# Mutating a minibinder against a four helix bundle protein

The target is a four helix bundle protein from unclassified Chloroflexota.

Target sequence: MATAPRNIQERTFEFGVRVIRLVDRLPRTNAGNMIGQQLIRAGTSVGANMQEADAAESKKDFIHKTGIALKEAKESYYWLRLVDATLLPNDAEVKALMQEARELSLSLGAIKSRASKSRLVRRNSVSS

Starting binder sequence: MADDRREELRSLARRVREKLEKRASRIRSSGNLGPSERFALLFELDAIKDVFVRVVRALNSGDPSDASLAFVRSILDAMLDELDDFDD

Predicted structure:
């Protein structure tokens, strides 16, 4: 049964966990509350969409869900840049999460690109 | 008054969108950038664009609060500041 690489599945899940923990440390200001809500949504959606991609029944569905995860990783990156610039400057976890969001975006982009170009990846396909 | 603020913010958003488009075009057409550098710059720009789309949807939603409009203004101002810095 073909599935997404275990490393990317675990990385995207862990990214969401770390985002949740970071948001709990944001200042309780209008900006902190509103950016935090956006960052949680985007950050947890990366892993949620990769779980859906893992369960995809077609190549087209896999590419679509991976593309959504990629978009959410990029969005998470920008919200984290705003946190770094304003709410929690000089915070090591913010900077680490920015780096991870960028790396996840590159990895998800590569995964999506390989799936888009792969015409003959079917071996013992699990699709019905 | 709230209608005037929303229209002012829509004008700001149009300005952000124009700068995003111009920056993307400049990056794609620059002969001075290697492929890695071009990719990195477009990644940063795409990250801004994804948030910009979300902010514009919030601006156009039914009845945004004063706090929501102030937040939208702050984000759009930050985007303009960043995009103006990139216009060198």
């Amino acid at each position: 049964m073909a599935t997404a690489p275990r490393n990317i599945q675990e990385r995207t899940f862990e990214f969401g966990v770390r985002v949740i923990r970071l948001v709990d440390r944001l200042p309780r200001t209008n900006a902190g509350n509103m950016i935090g809500q956006q960052l949680i949504r985007a950050g947890t959606s990366v892993g949620a969409n990769m779980q859906e991609a893992d369960a995809a029944e077609s190549k087209k569905d896999f590419i679509h869900k991976t593309g959504i995860a990629l978009k959410e990783a990029k969005e998470s990156y920008y919200w984290l840049r705003l946190v770094d610039a304003t709410l929690l400057p000089n915070d090591a976890e913010v900077k680490a999460l920015m780096q991870e969001a960028r790396e996840l975006s590159l990895s998800l982009g590569a995964i999506k690109s390989r799936a888009s170009k792969s015409r003959l990846v079917r071996r013992n396909s699990v699709s019905s | 008054m709230a209608d005037d603020r929303r229209e002012e913010l829509r004008s700001l958003a149009r300005r952000v969108r124009e700068k995003l488009e111009k920056r993307a075009s400049r990056i794609r057409s620059s002969g001075n950038l290697g492929p890695s550098e071009r990719f990195a710059l477009l990644f940063e720009l795409d990250a801004i664009k994804d948030v910009f789309v979300r902010v514009v949807r919030a601006l156009n939603s039914g009845d945004p609060s004063d706090a929501s409009l102030a937040f939208v203004r702050s984000i759009l101002d930050a985007m303009l500041d960043e995009l103006d810095d990139f216009d060198d």

All structures and binding effects here come from computation, not from measurement.

## 1. A40S and A78I

Is this mutant predicted to outperform the starting design? Yes, it is. Both alanines only graze the target, whereas S40 hydrogen-bonds to target R102 and the larger, hydrophobic I78 rests against target L82. Either could explain the gain, and both are carried forward.

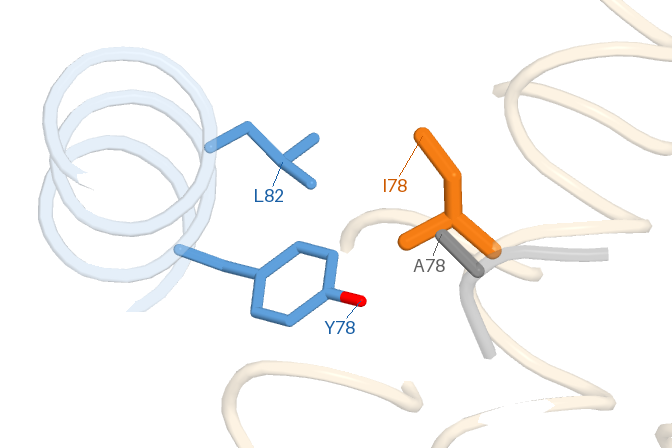
A78I beside target Y78 and L82, with the old side chain gray, the new one orange and target residues blue. The close-ups each come from a single predicted structure, whose polar contacts are dashed; the text follows the consensus of the predictions, so the two can differ.

## 2. F71W

Does F71W hurt predicted binding? Yes, it suffers badly. Binder F71 sits against target M34, I35 and W79, and the mutant yields no reliable complex. Tryptophan may be too bulky for this hydrophobic patch.

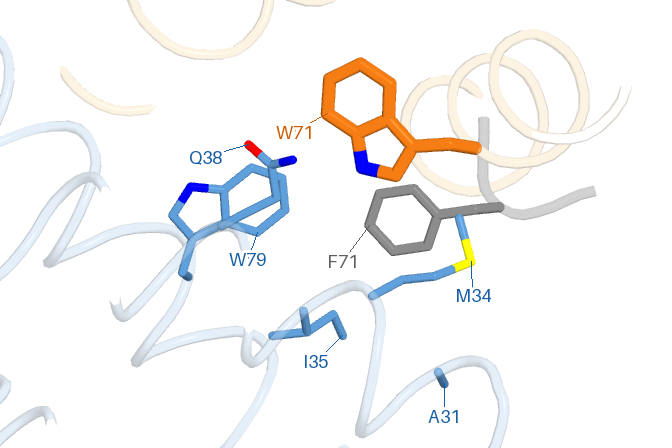
F71W near target M34, I35 and W79.

## 3. E82F

Is E82F likely to reinforce the interaction? No, it is predicted to undermine it severely. Binder E82 hydrogen-bonds to target Y78 and forms a salt bridge with target R81. Phenylalanine can do neither, which may be why the mutant cannot be placed with confidence.

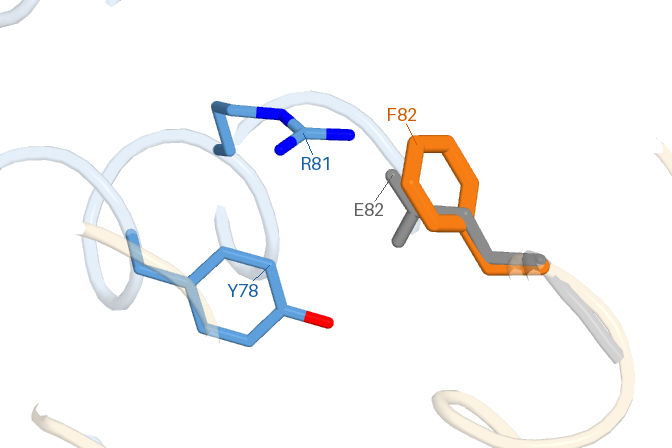
E82F, overlaid on the earlier pose, beside target Y78 and R81.

## 4. E44R

Is E44R expected to bind better or worse than the best design so far? Far worse. Binder E44 hydrogen-bonds to target Y77 and pairs with target R81 and R102. No dependable complex emerges, perhaps because this version of the binder cannot absorb a charge reversal beside two arginines.

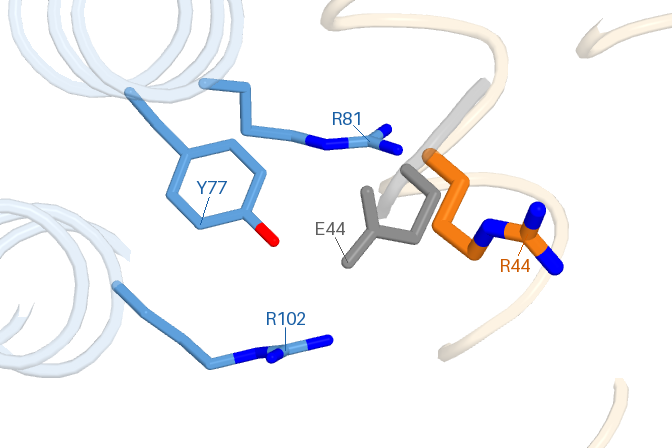
E44R beside target Y77, R81 and R102.

## 5. F43E, E44F and I78D

What do these mutations do to the modelled interaction? They loosen it greatly. They remove the ring lying against target K74, Y77, R102 and S105, erase binder E44's salt bridges and put a charge beside target L82. Any of these could contribute, and the new arrangement is uncertain.

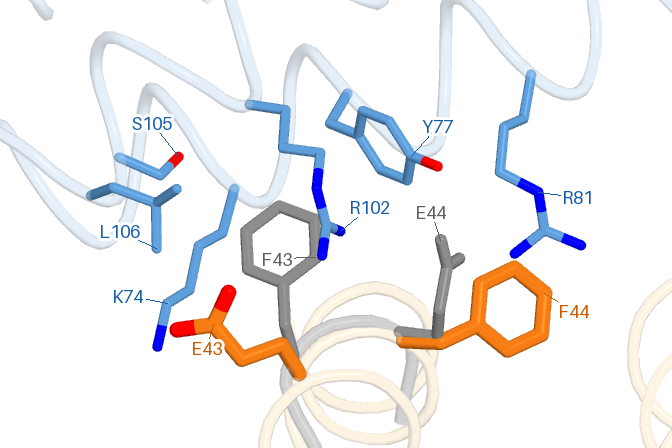
F43E and E44F, overlaid on the earlier pose, near target K74, Y77, R81 and R102.

## 6. F43Y

True or false: F43Y is predicted to bind less tightly than the best design so far? True, by a wide margin. Y43 keeps phenylalanine's contacts with target K74, Y77, R102 and S105, and even adds a hydrogen bond to that serine. The contacts do not explain the loss.

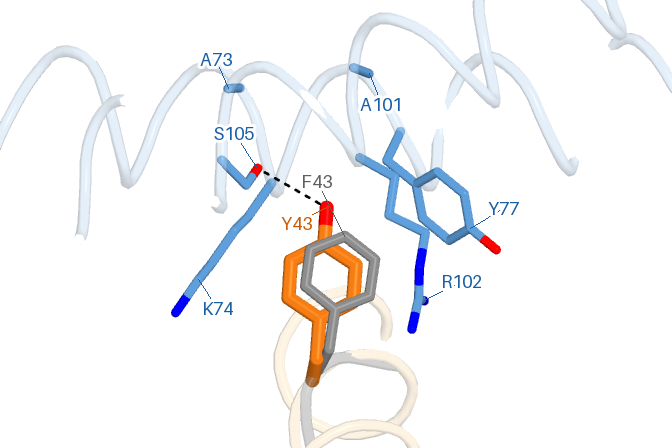
F43Y among target K74, Y77, R102 and S105.

## 7. A67S, F71L and E82R

Does this mutant outperform the best design so far? No, it is predicted to fall far short. Before mutation, binder A67 skims target N30 and M34, binder F71 covers the hydrophobic patch, and binder E82 pairs with target R81. Reversing that last charge is a plausible cause, but no trustworthy structure shows it.

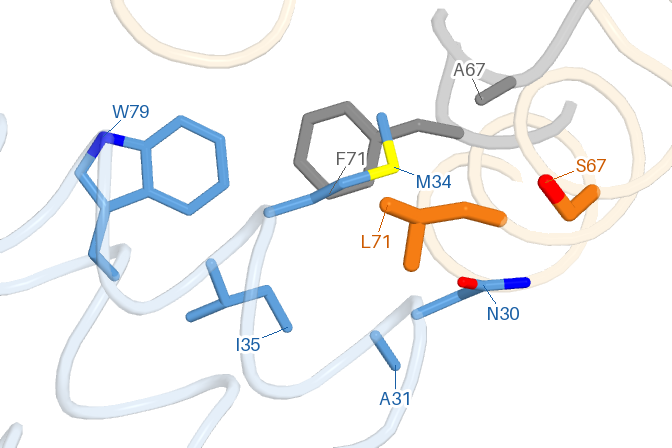
F71L and A67S near target N30, M34, I35 and W79.

## 8. E44Q, V51Y and E82R

Do these mutations hurt predicted binding? Yes, severely. Both acidic partners of target R81 disappear, and a large ring replaces the compact valine against target E75, Y78 and W79. Lost charge pairing and crowding may both contribute, though the mutant's placement is unresolved.

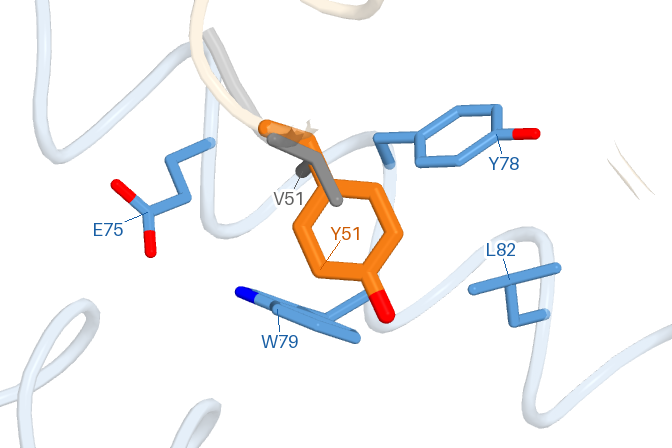
V51Y, overlaid on the earlier pose, beside target E75, Y78 and W79.

## 9. E44A, D46E and A47V

Are these mutations likely to reinforce the interaction? No, it is expected to weaken sharply. Binder E44 loses its polar group, the acid paired with target K74 grows longer, and valine adds bulk where alanine brushes target K74, Y77 and Y78. No convincing complex forms, and the three effects cannot be separated.

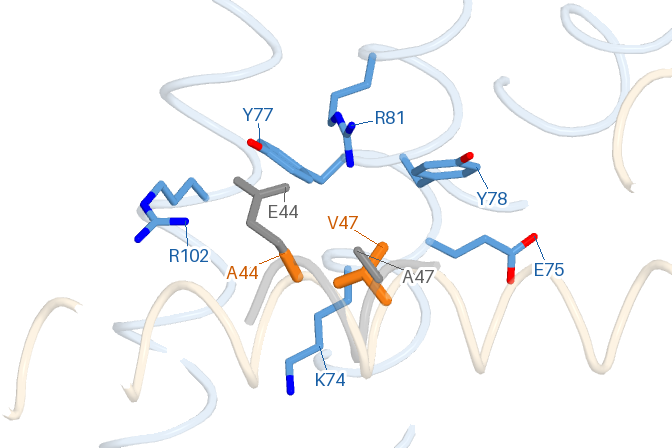
A47V and E44A, overlaid on the earlier pose, near target K74, Y77, Y78 and R81.

## 10. V51L and R54N

Does this mutant bind better or worse than the best design so far? Predicted binding drops steeply. Binder V51 nestles against target E75, Y78 and W79, and binder R54 forms a salt bridge with that glutamate. Leucine may fit poorly and asparagine lacks the charge, but their contacts are unknown.

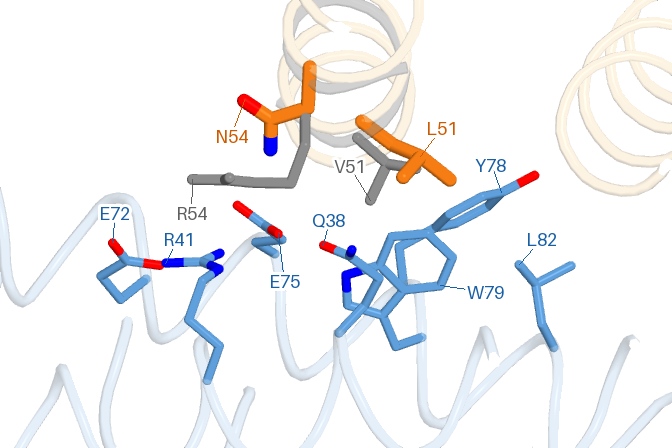
R54N and V51L, overlaid on the earlier pose, near target R41, E75, Y78 and W79.

## 11. F71L, I78K and E82Q

What happens to the computed interaction with these mutations? It becomes much looser. The side chain on target M34, I35 and W79 changes shape, a charge arrives beside target L82, and target R81 loses an acidic partner. The mutant has no reliable placement, and no single mutation can be blamed.

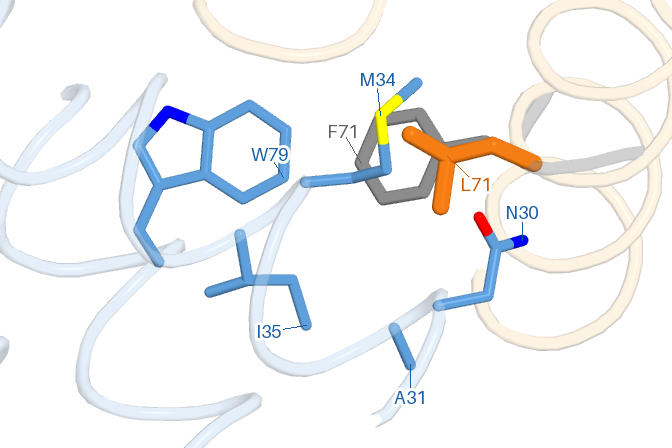
F71L, overlaid on the earlier pose, near target M34, I35 and W79.

## 12. D50H

True or false: D50H is predicted to bind less tightly than the best design so far? False; the prediction is tighter binding. Binder D50 touches only target E75, while H50 lies against target K71, K74 and E75. Broader packing and the removal of an acid beside an acid may both help. H50 is kept.

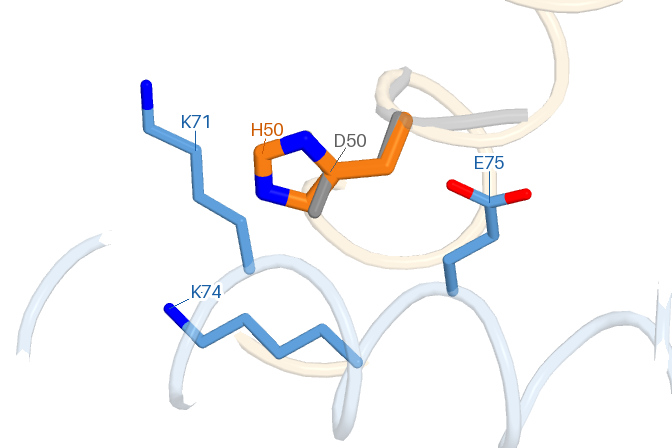
D50H beside target K71, K74 and E75.

## 13. F71V

Is F71V expected to outperform the best design so far? Yes, it is. Valine keeps the contact with target M34 and trades target I35 and W79 for N30 and A31. Binder R54 now reaches target W79, binder I75 meets target L82, and binder A67 swaps a backbone hydrogen bond to target N30 for packing. The smaller side chain may let the helices settle more snugly. V71 is carried forward.

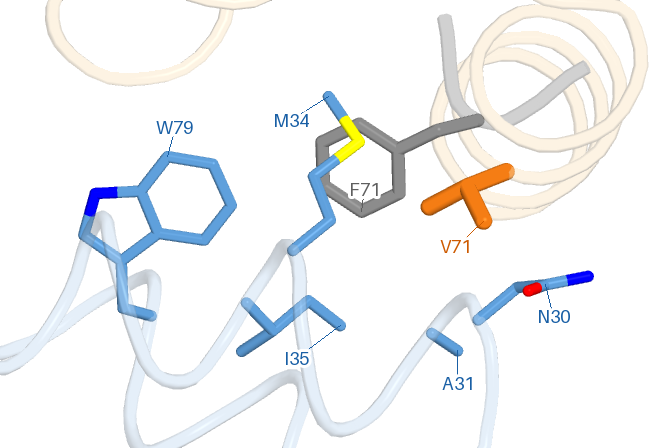
F71V near target N30, A31, M34, I35 and W79.

## 14. E44R, H50L and E82D

Do these mutations hurt predicted binding? No, they actually help. L50 keeps histidine's contacts with target K71, K74 and E75. D82 retains the bonds to target Y78 and R81 and adds packing against that tyrosine. R44 gives up glutamate's contacts without finding lasting new ones, and binder S40 loses its hydrogen bond to target R102.

Since E44R alone does badly in mutant 4, the accompanying or intervening mutations probably compensate. All three are kept.

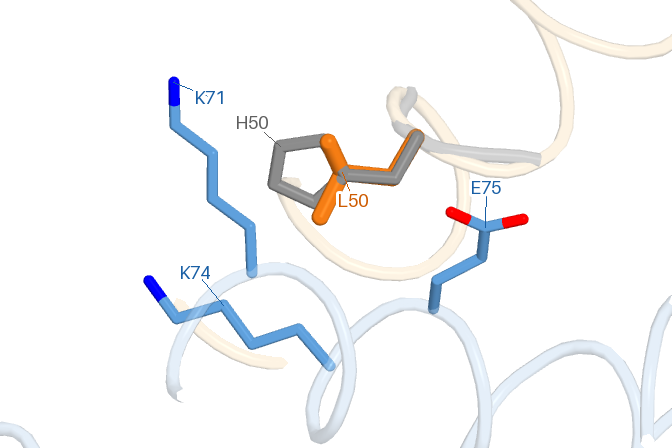
H50L beside target K71, K74 and E75.

## 15. R44E, A67N and S68Q

Is this combination likely to reinforce the interaction? No, the prediction is about the same. E44 regains a salt bridge with target R102, N67 touches target N30 as alanine does, and Q68, like serine, only skims target M34. The acid at binder position 44 now seems dispensable, and none of these mutations is kept.

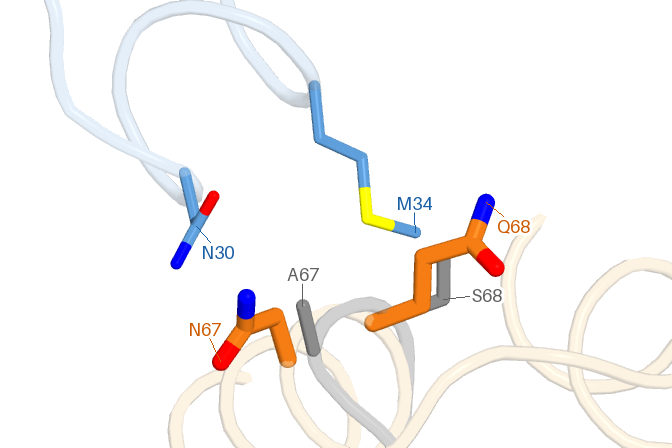
A67N and S68Q near target N30 and M34.

## 16. R15Q

Is R15Q predicted to bind better or worse than the best design so far? Neither; it is about level. This position in the binder's first helix has no lasting target contact with either side chain. Binder S40 recovers its hydrogen bond to target R102 without evident benefit, and R15 stays.

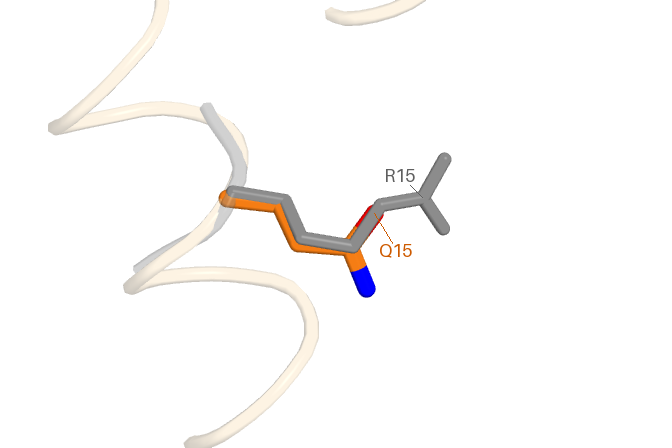
R15Q, with no target residue close enough to draw.

## 17. D46L and D82T

What does this pair do to the modelled interaction? It loosens it drastically. Binder D46 and D82 form salt bridges with target K74 and R81, respectively, and neither replacement is charged. Losing one or both bridges may explain why no credible complex emerges.

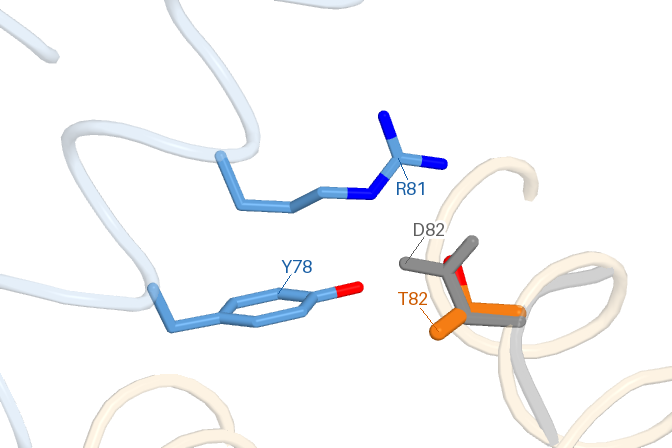
D82T, overlaid on the earlier pose, beside target Y78 and R81.

## What the predictions favor

The best design overall is mutant 14, predicted to bind far better than the start. It carries A40S, E44R, D50L, F71V, A78I and E82D.

Final sequence: MADDRREELRSLARRVREKLEKRASRIRSSGNLGPSERFSLLFRLDAIKLVFVRVVRALNSGDPSDASLAVVRSILDIMLDDLDDFDD

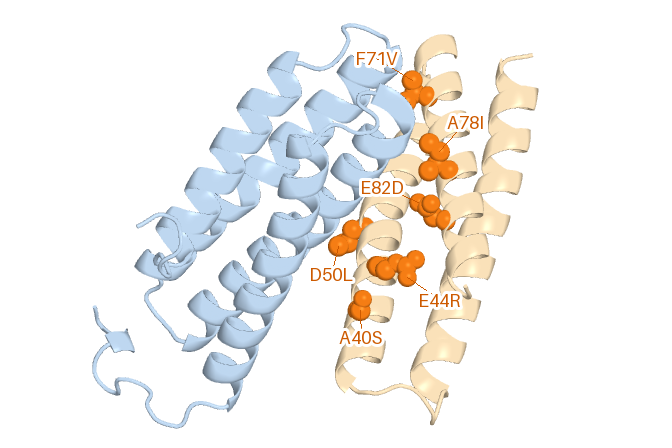
The final complex, with the target pale blue, the binder pale orange and side chains that differ from the start as orange spheres.

The binder's second and third helices carry the interface. The predictions favor a hydrophobic face, with binder F39 on target L106, F43 on target Y77 and its neighbors, I48, V51 and M79 around target Y78, and I75 and I78 on target L82. They prefer a compact valine at binder position 71 and histidine or leucine at 50. Around that face, they favor matched charges: binder D46 with target K74, R54 with target E75, and an acid at 82 with target R81.

They disfavor tyrosine at binder position 43, tryptophan at 71 and loss of the acid at 82. Larger residues at 51 and charges at 78 also look risky, though they appear only in combinations. Binder position 44 depends on context, so a mutation is best judged again once the rest of the interface has changed.